User: The target is small ribosomal subunit protein bS6 from Chloroflexota: MHSKPGGQCGGQFSLERTLSATGGDLAISLRDYELVVILNPEIGDDLVGESLDRLQQTIATRGGEVVESNPWGRRRLAYPISRHLEGNYVVSQIKLDPGQVPGLESSLRISEDVIRHLIIRTDQ

The starting design is a 66-residue minibinder: QNERKERIKRLARKKLRKQGIDAEIIQAEFIDEGEAFVRFRDKKTGKIRHAIVYEDPNMEPQIMDQ

Predicted complex (target, then binder):
Amino acid sequence: MHSKPGGQCGGQFSLERTLSATGGDLAISLRDYELVVILNPEIGDDLVGESLDRLQQTIATRGGEVVESNPWGRRRLAYPISRHLEGNYVVSQIKLDPGQVPGLESSLRISEDVIRHLIIRTDQ
Amino acid sequence: QNERKERIKRLARKKLRKQGIDAEIIQAEFIDEGEAFVRFRDKKTGKIRHAIVYEDPNMEPQIMDQ
Repeated sequence: MHSKPGGQCGGQFSLERTLSATGGDLAISLRDYELVVILNPEIGDDLVGESLDRLQQTIATRGGEVVESNPWGRRRLAYPISRHLEGNYVVSQIKLDPGQVPGLESSLRISEDVIRHLIIRTDQ
Repeated sequence: QNERKERIKRLARKKLRKQGIDAEIIQAEFIDEGEAFVRFRDKKTGKIRHAIVYEDPNMEPQIMDQ
């Protein structure tokens, strides 16, 4: 068996490669998610837009899109988070490649603006 | 384990009904200790709506419309 991938018995490989080459981006297609963030309440309401702009840019850099952002306002927390008794809730509808979700979660975990986040896939 | 998630879904349905909402719970996920983000279908309107539901029986849900 002399075959390199290019000439193989990897007939199965060729089929998968052909599907990918035809512009079928099934593995990288954007999916619908809801992103819930609880923003640090120390961020003044006049600065929330800047925090959301940074989030939008992070998502855009990953090839995604923020379709809509809906502020829910400041809400009392069931338990304090980092000494805060309230949080500022924002729910965004986003489109993102599922392969990018772990990276987005990592960015949100280290963000000083976001004290909690939740990403839920909604197009299933 | 998943019993907690199923329990919060049942609790969400009960609490929403007390608020006058007949809901089909689609998803419930905890965003923080004792606090679940709930996606539900409002059976009267067919629309997808949201709520924050607390495990504490004394805390009322917060209905979050978009």

How does it sit?

Model: All structures and binding effects here are computed, and none are measured. The binder lays three strands against the target's sheet. Its Ile31 and Phe37 cover a hydrophobic patch around target Val36 and Leu118, its Asp32 and Arg39 form salt bridges with target Arg116 and Glu34, and its last loop runs past target Arg75 and Ala78.

User: Binder Glu35, on the second strand, hydrogen-bonds to target Tyr89. What does aspartate in place of Glu35 do?

Model: The design ranks about the same, so the start remains the current lead. The shorter acid gives up Tyr89 but bonds to the backbone of target Ala78, perhaps an even trade.

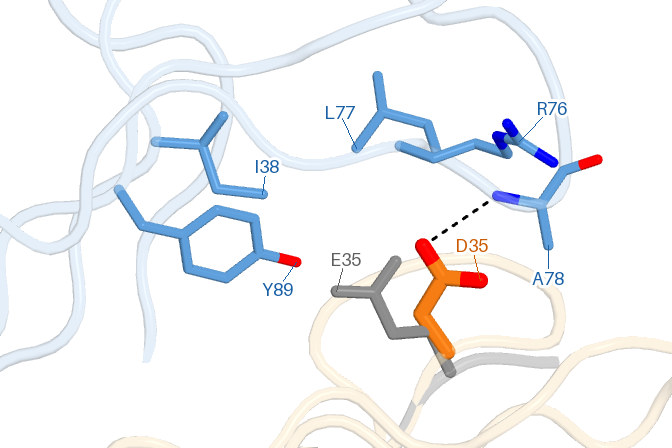
Aspartate in place of Glu35 near target Ala78 and Tyr89, with the old side chain gray, the new one orange and target residues blue. These views use one predicted model apiece and draw its polar contacts as dashes; the discussion ignores those that don't recur across predictions.

User: Binder Phe30 grazes target Leu118, while Phe37 rests against target Val36, Trp72, Val91, Leu118 and Ile120. What about glutamine in place of Phe30 and tryptophan in place of Phe37?

Model: The pair is predicted to impair binding severely. Gln30 stays peripheral, and Trp37 bonds to target Glu34 but loses Trp72. The larger ring may fit poorly, though either mutation could be responsible.

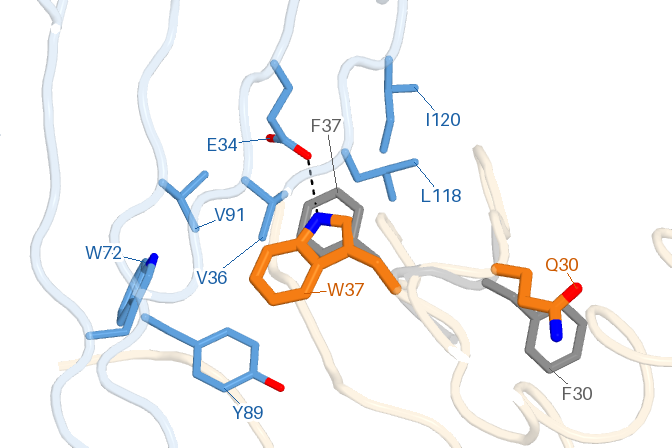
Tryptophan in place of Phe37 and glutamine in place of Phe30, with target Glu34, Trp72 and Leu118.

User: On the third strand, binder Ile52 touches target Tyr89. And leucine in place of Ile52?

Model: That is predicted to boost binding, and the design becomes the current lead. Leucine touches the same tyrosine, so the contacts don't explain the gain. Branching farther from the backbone may simply fit better.

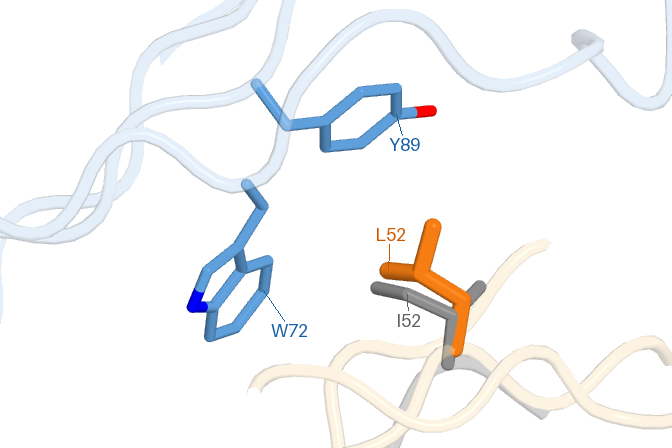
Leucine in place of Ile52, with target Trp72 and Tyr89.

User: Binder Met64, in the last loop, lies against target Trp72 and Arg75. How does tryptophan in place of Met64 fare?

Model: Predicted binding hardly changes, and the mutation is not kept. The ring meets Trp72 but not Arg75, while binder Leu52 also reaches Trp72. Extra bulk here seems to add little.

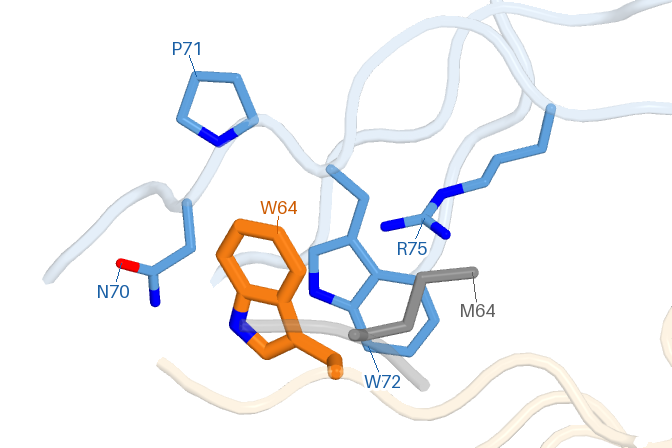
Tryptophan in place of Met64, with target Trp72 and Arg75.

User: On the first strand, binder Glu29 touches target Leu118 and Ile120, and Ile31 touches target Val36, Ile38, His117 and Leu118. Suppose we put arginine in place of Glu29 and proline in place of Ile31?

Model: This is expected to be a far weaker binder, and it cannot be placed reliably on the target. Proline lacks a backbone NH and may distort the strand, but the charge reversal could also contribute.

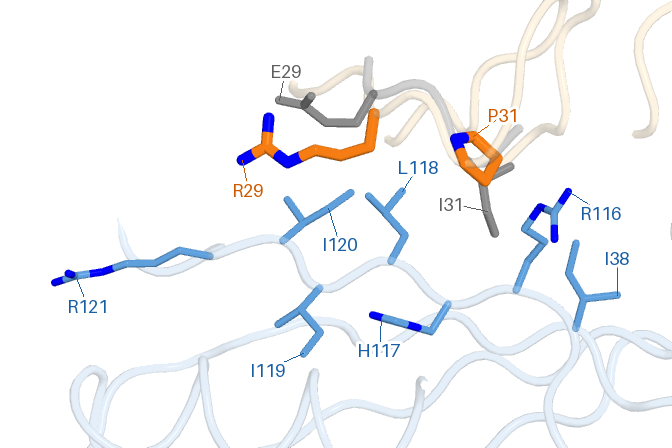
Proline in place of Ile31 and arginine in place of Glu29, overlaid on the earlier design's pose near target Ile38, Leu118 and Ile120.

User: Binder Glu33 leans on target Tyr79 from a loop. What happens with asparagine in place of Glu33?

Model: The ranking is essentially unchanged, so the current lead stays. Asparagine only brushes Tyr79, suggesting that this contact and the charge matter little.

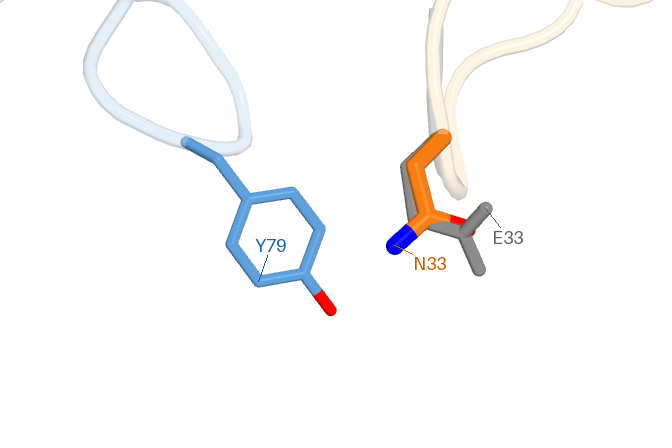
Asparagine in place of Glu33, with target Tyr79.

User: In the current lead, binder Met59 touches target Arg76 and Ala78, and Met64 touches target Trp72 and Arg75. What about arginine in place of Met59 with aspartate in place of Met64?

Model: The calculation favors the pair, and both carry forward. Arg59 hydrogen-bonds to the backbone of target Arg76 and Leu77, despite the nearby positive charge of Arg76. Asp64 retains Trp72, which binder Leu52 now touches too. The backbone bonds may anchor the loop, but neither mutation is tested alone.

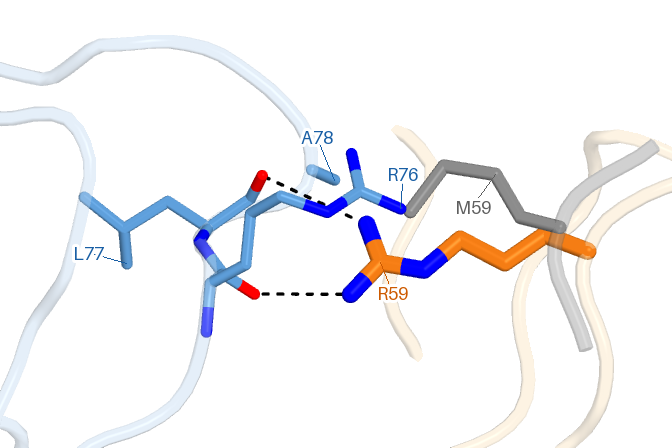
Arginine in place of Met59, with target Arg76, Leu77 and Ala78.

User: Binder Ala51, on the third strand, scarcely reaches target Trp72. What does isoleucine in place of Ala51 give?

Model: It ranks much lower. Isoleucine gets no better hold on Trp72, and contacts vanish elsewhere, including binder Ile31 with target His117 and binder Phe37 with target Leu118. The added bulk may disturb the binder's own sheet.

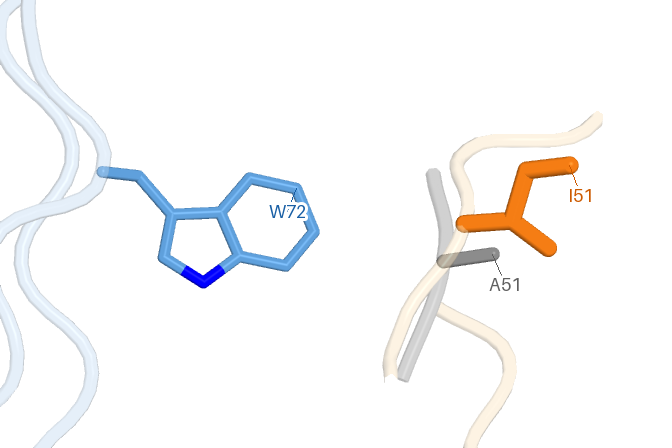
Isoleucine in place of Ala51, with target Trp72.

User: Binder Arg59 holds the backbone of target Arg76 and Leu77, and Gln62 hydrogen-bonds to target Arg75. How about histidine in place of Arg59 and methionine in place of Gln62?

Model: Together they are predicted to diminish binding. His59 finds no lasting partner, and Met62 lies against target Trp72 and Arg75 without a hydrogen bond. Losing the polar links at either position could explain it.

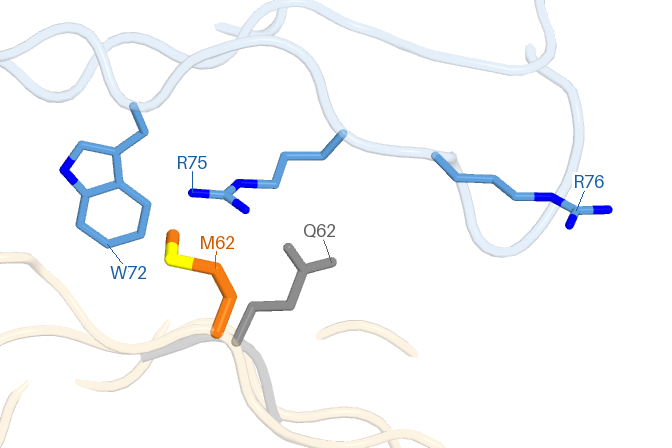
Methionine in place of Gln62, with target Trp72, Arg75 and Arg76.

User: On the third strand, binder His50 hydrogen-bonds to target Glu34 and touches target Trp72. And arginine in place of His50?

Model: This mutation is predicted to improve binding and joins the current lead. Arginine keeps both neighbors and forms a salt bridge with Glu34. Its long, positively charged side chain probably suits an acid beside an aromatic ring.

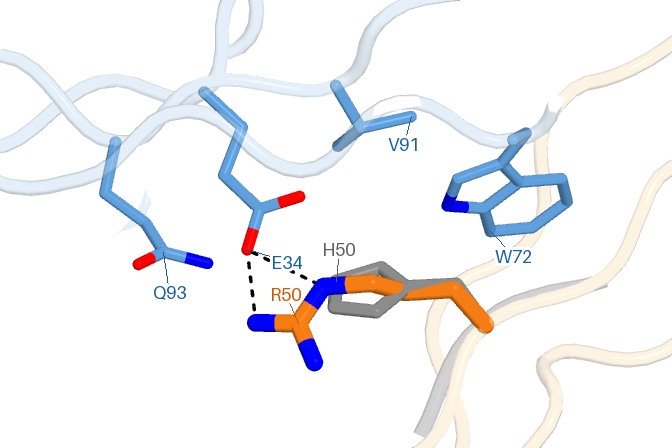
Arginine in place of His50, with target Glu34 and Trp72.

User: With binder Arg50 now against target Glu34 and Trp72, what does phenylalanine in place of Arg50 do?

Model: The calculation strongly disfavors it and yields no dependable arrangement of the complex. Unlike histidine or arginine, phenylalanine offers Glu34 no polar partner, which is the likely problem.

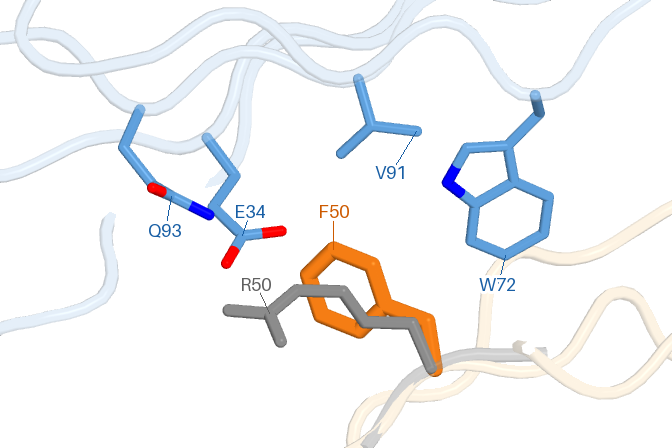
Phenylalanine in place of Arg50, overlaid on the earlier design's pose near target Glu34 and Trp72.

User: On the first strand, binder Gln27 bonds to the backbone of target Arg121, and Asp32 pairs with target Arg116. What about leucine in place of Gln27 and glutamate in place of Asp32?

Model: The design ranks lower. Glu32 preserves the salt bridge and reaches target Ile81, while Leu27 trades the hydrogen bond for contact with target Ile120. That trade may be the cost, although the mutations are not separated.

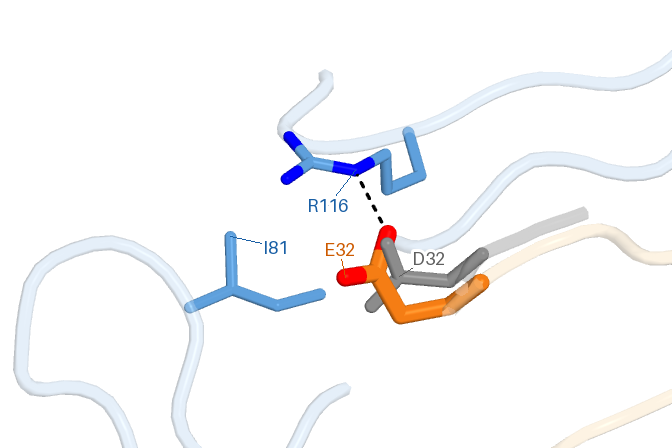
Glutamate in place of Asp32, with target Ile81 and Arg116.

User: Binder Ala51 still only skims target Trp72. How does isoleucine in place of Ala51 fare now that Arg50 is next door?

Model: It is again expected to be a weaker binder, by a smaller margin. Ile51 remains marginal to Trp72. Binder Tyr54 gains a bond to target Arg75, but binder Ile31 loses target His117 and binder Arg59 loses target Leu77, again suggesting an indirect disturbance.

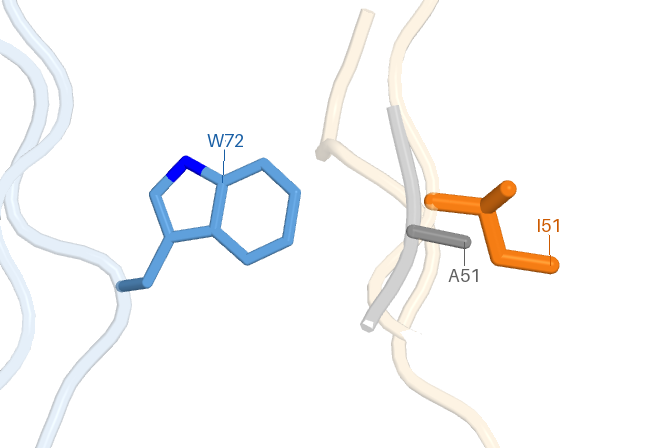
Isoleucine in place of Ala51, shown beside target Trp72.

User: Binder Glu35 bonds to and rests on target Tyr89, and Ala51 lies at the fringe of target Trp72. What of methionine in place of Glu35 plus valine in place of Ala51?

Model: Predicted binding is greatly diminished. Met35 leaves Tyr89 for target Leu77 and Ala78, Val51 stays peripheral, and binder Arg59 shifts toward target Ala78 and Tyr79. Both the missing acid and the branched residue at 51 are plausible causes.

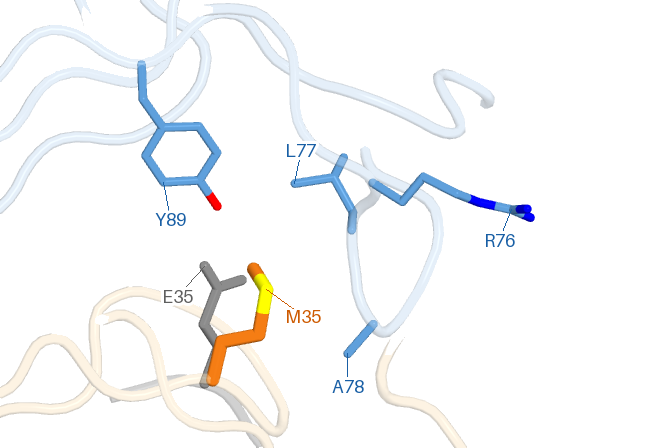
Methionine in place of Glu35, with target Leu77, Ala78 and Tyr89.

User: Binder Phe37 spans the target's hydrophobic patch from Trp72 to Leu118. How does histidine in place of Phe37 compare?

Model: It is disfavored by the calculation. Histidine bonds to target Glu34 and keeps Val36, Val91 and Ile120, but loses Trp72 and Leu118. A smaller, polar ring probably covers the patch less well.

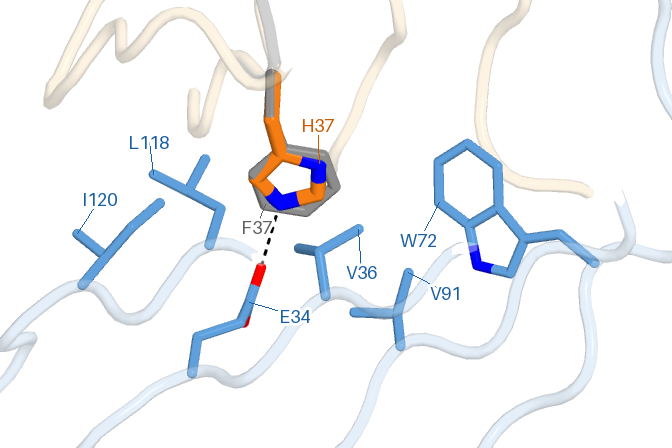
Histidine in place of Phe37, with target Glu34, Val36, Trp72 and Leu118.

User: On the second strand, binder Glu35 holds target Tyr89, while Arg39 pairs with target Glu34 and touches Thr122. What about leucine in place of Glu35 and tyrosine in place of Arg39?

Model: This design ranks far lower. Leu35 only brushes target Ala78 and Tyr89. Tyr39 touches target Ile120 and hydrogen-bonds to Glu34, but cannot form a salt bridge. Removing either charge may hurt.

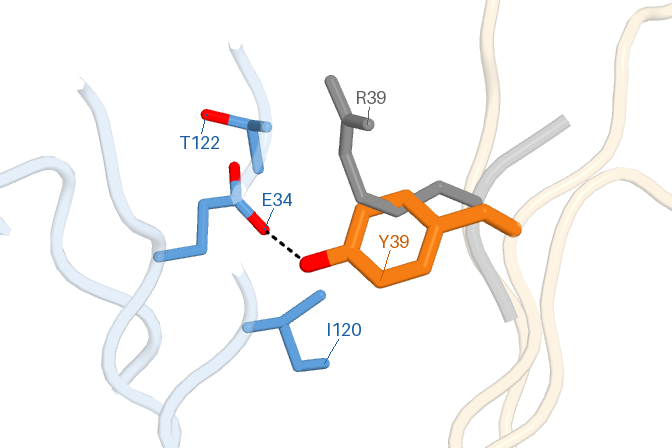
Tyrosine in place of Arg39, with target Glu34, Ile120 and Thr122.

User: And alanine in place of Glu35 alone, at that binder position facing target Tyr89?

Model: It is predicted to impair binding sharply. Alanine loses Tyr89 and hardly reaches target Ala78. Since aspartate is tolerated in the starting design, an acid able to accept hydrogen bonds seems more important than length.

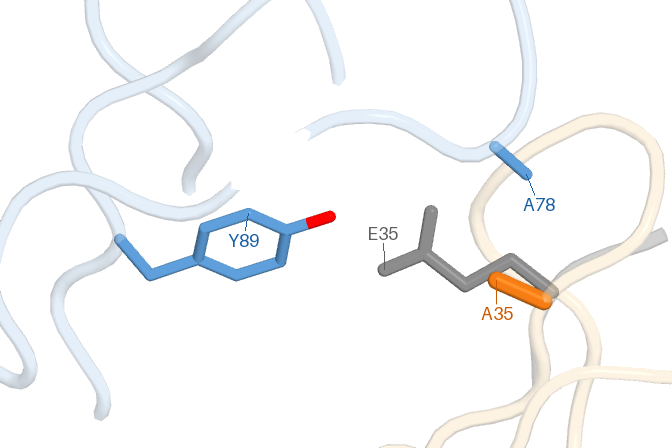
Alanine in place of Glu35, with target Ala78 and Tyr89.

User: Back on the target's patch around Val36, Trp72 and Leu118, what does isoleucine in place of Phe37 do for the binder?

Model: The result is expected to be a much weaker binder. Isoleucine retains only target Val36, and binder Arg39 loses its salt bridge to target Glu34. Hydrophobicity alone appears insufficient without the ring's breadth.

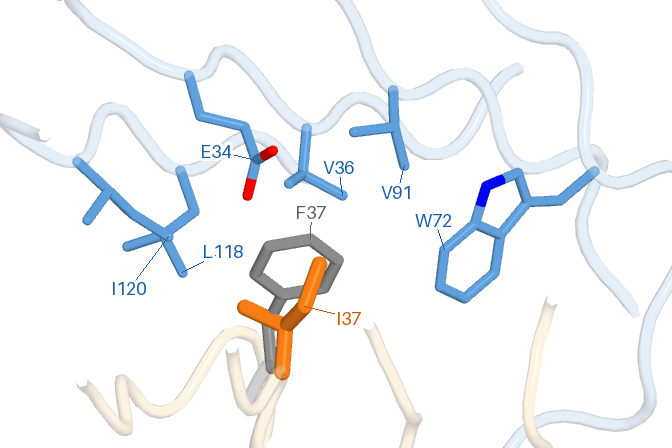
Isoleucine in place of Phe37, with target Val36, Trp72, Val91 and Leu118.

User: Binder Glu33 touches target Tyr79, and Glu35 bonds to target Tyr89. What about methionine in place of Glu33 and methionine in place of Glu35?

Model: The calculation heavily disfavors the pair. Met33 keeps Tyr79, but Met35 makes only glancing contacts, and binder Arg59 lets go of target Arg76. The alanine result makes position 35 the likelier cause, though this design does not isolate it.

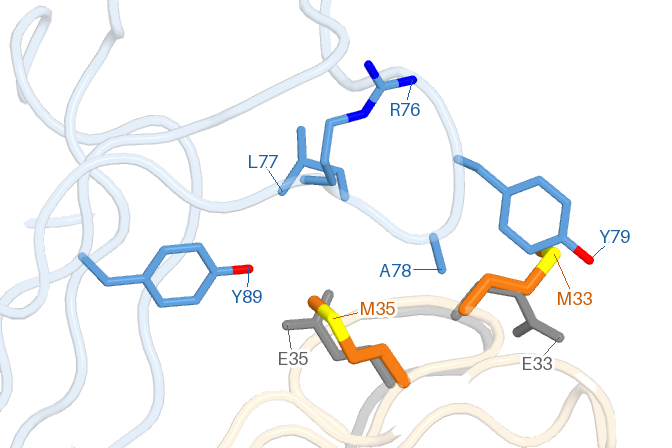
Methionine in place of both Glu33 and Glu35, with target Arg76, Tyr79 and Tyr89.

User: Which design comes out best, and what does this target want?

Model: The best carries Arg50, Leu52, Arg59 and Asp64. It ranks far above the start, with a confidently predicted interface: QNERKERIKRLARKKLRKQGIDAEIIQAEFIDEGEAFVRFRDKKTGKIRRALVYEDPNREPQIDDQ

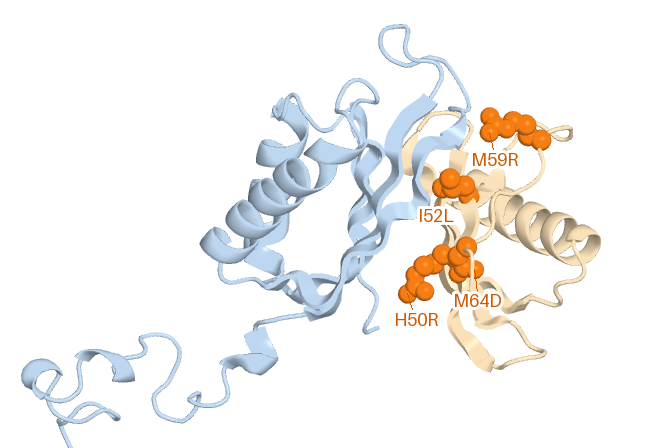
The whole final complex, with the target pale blue, the binder pale orange and side chains that differ from the start as orange spheres.

The predictions favor a hydrophobic center ringed by polar partners. Binder Phe37 covers the target's Val36 and Leu118 patch alongside Ile31, and leucine suits position 52 beside target Tyr89. Position 35 wants an acid, and position 50 an arginine facing target Glu34. Arg59 and Asp64 are favored as a pair. Binder Gln27, Glu29, Ile31, Asp32, Arg39 and Gln62 look worth keeping, though each is changed only in combination, while positions 33 and 64 allow some variation.

The predictions argue against nonpolar residues at 35 or 50, smaller or more polar residues at 37, bulky branching at 51 and, less certainly, proline in the first strand.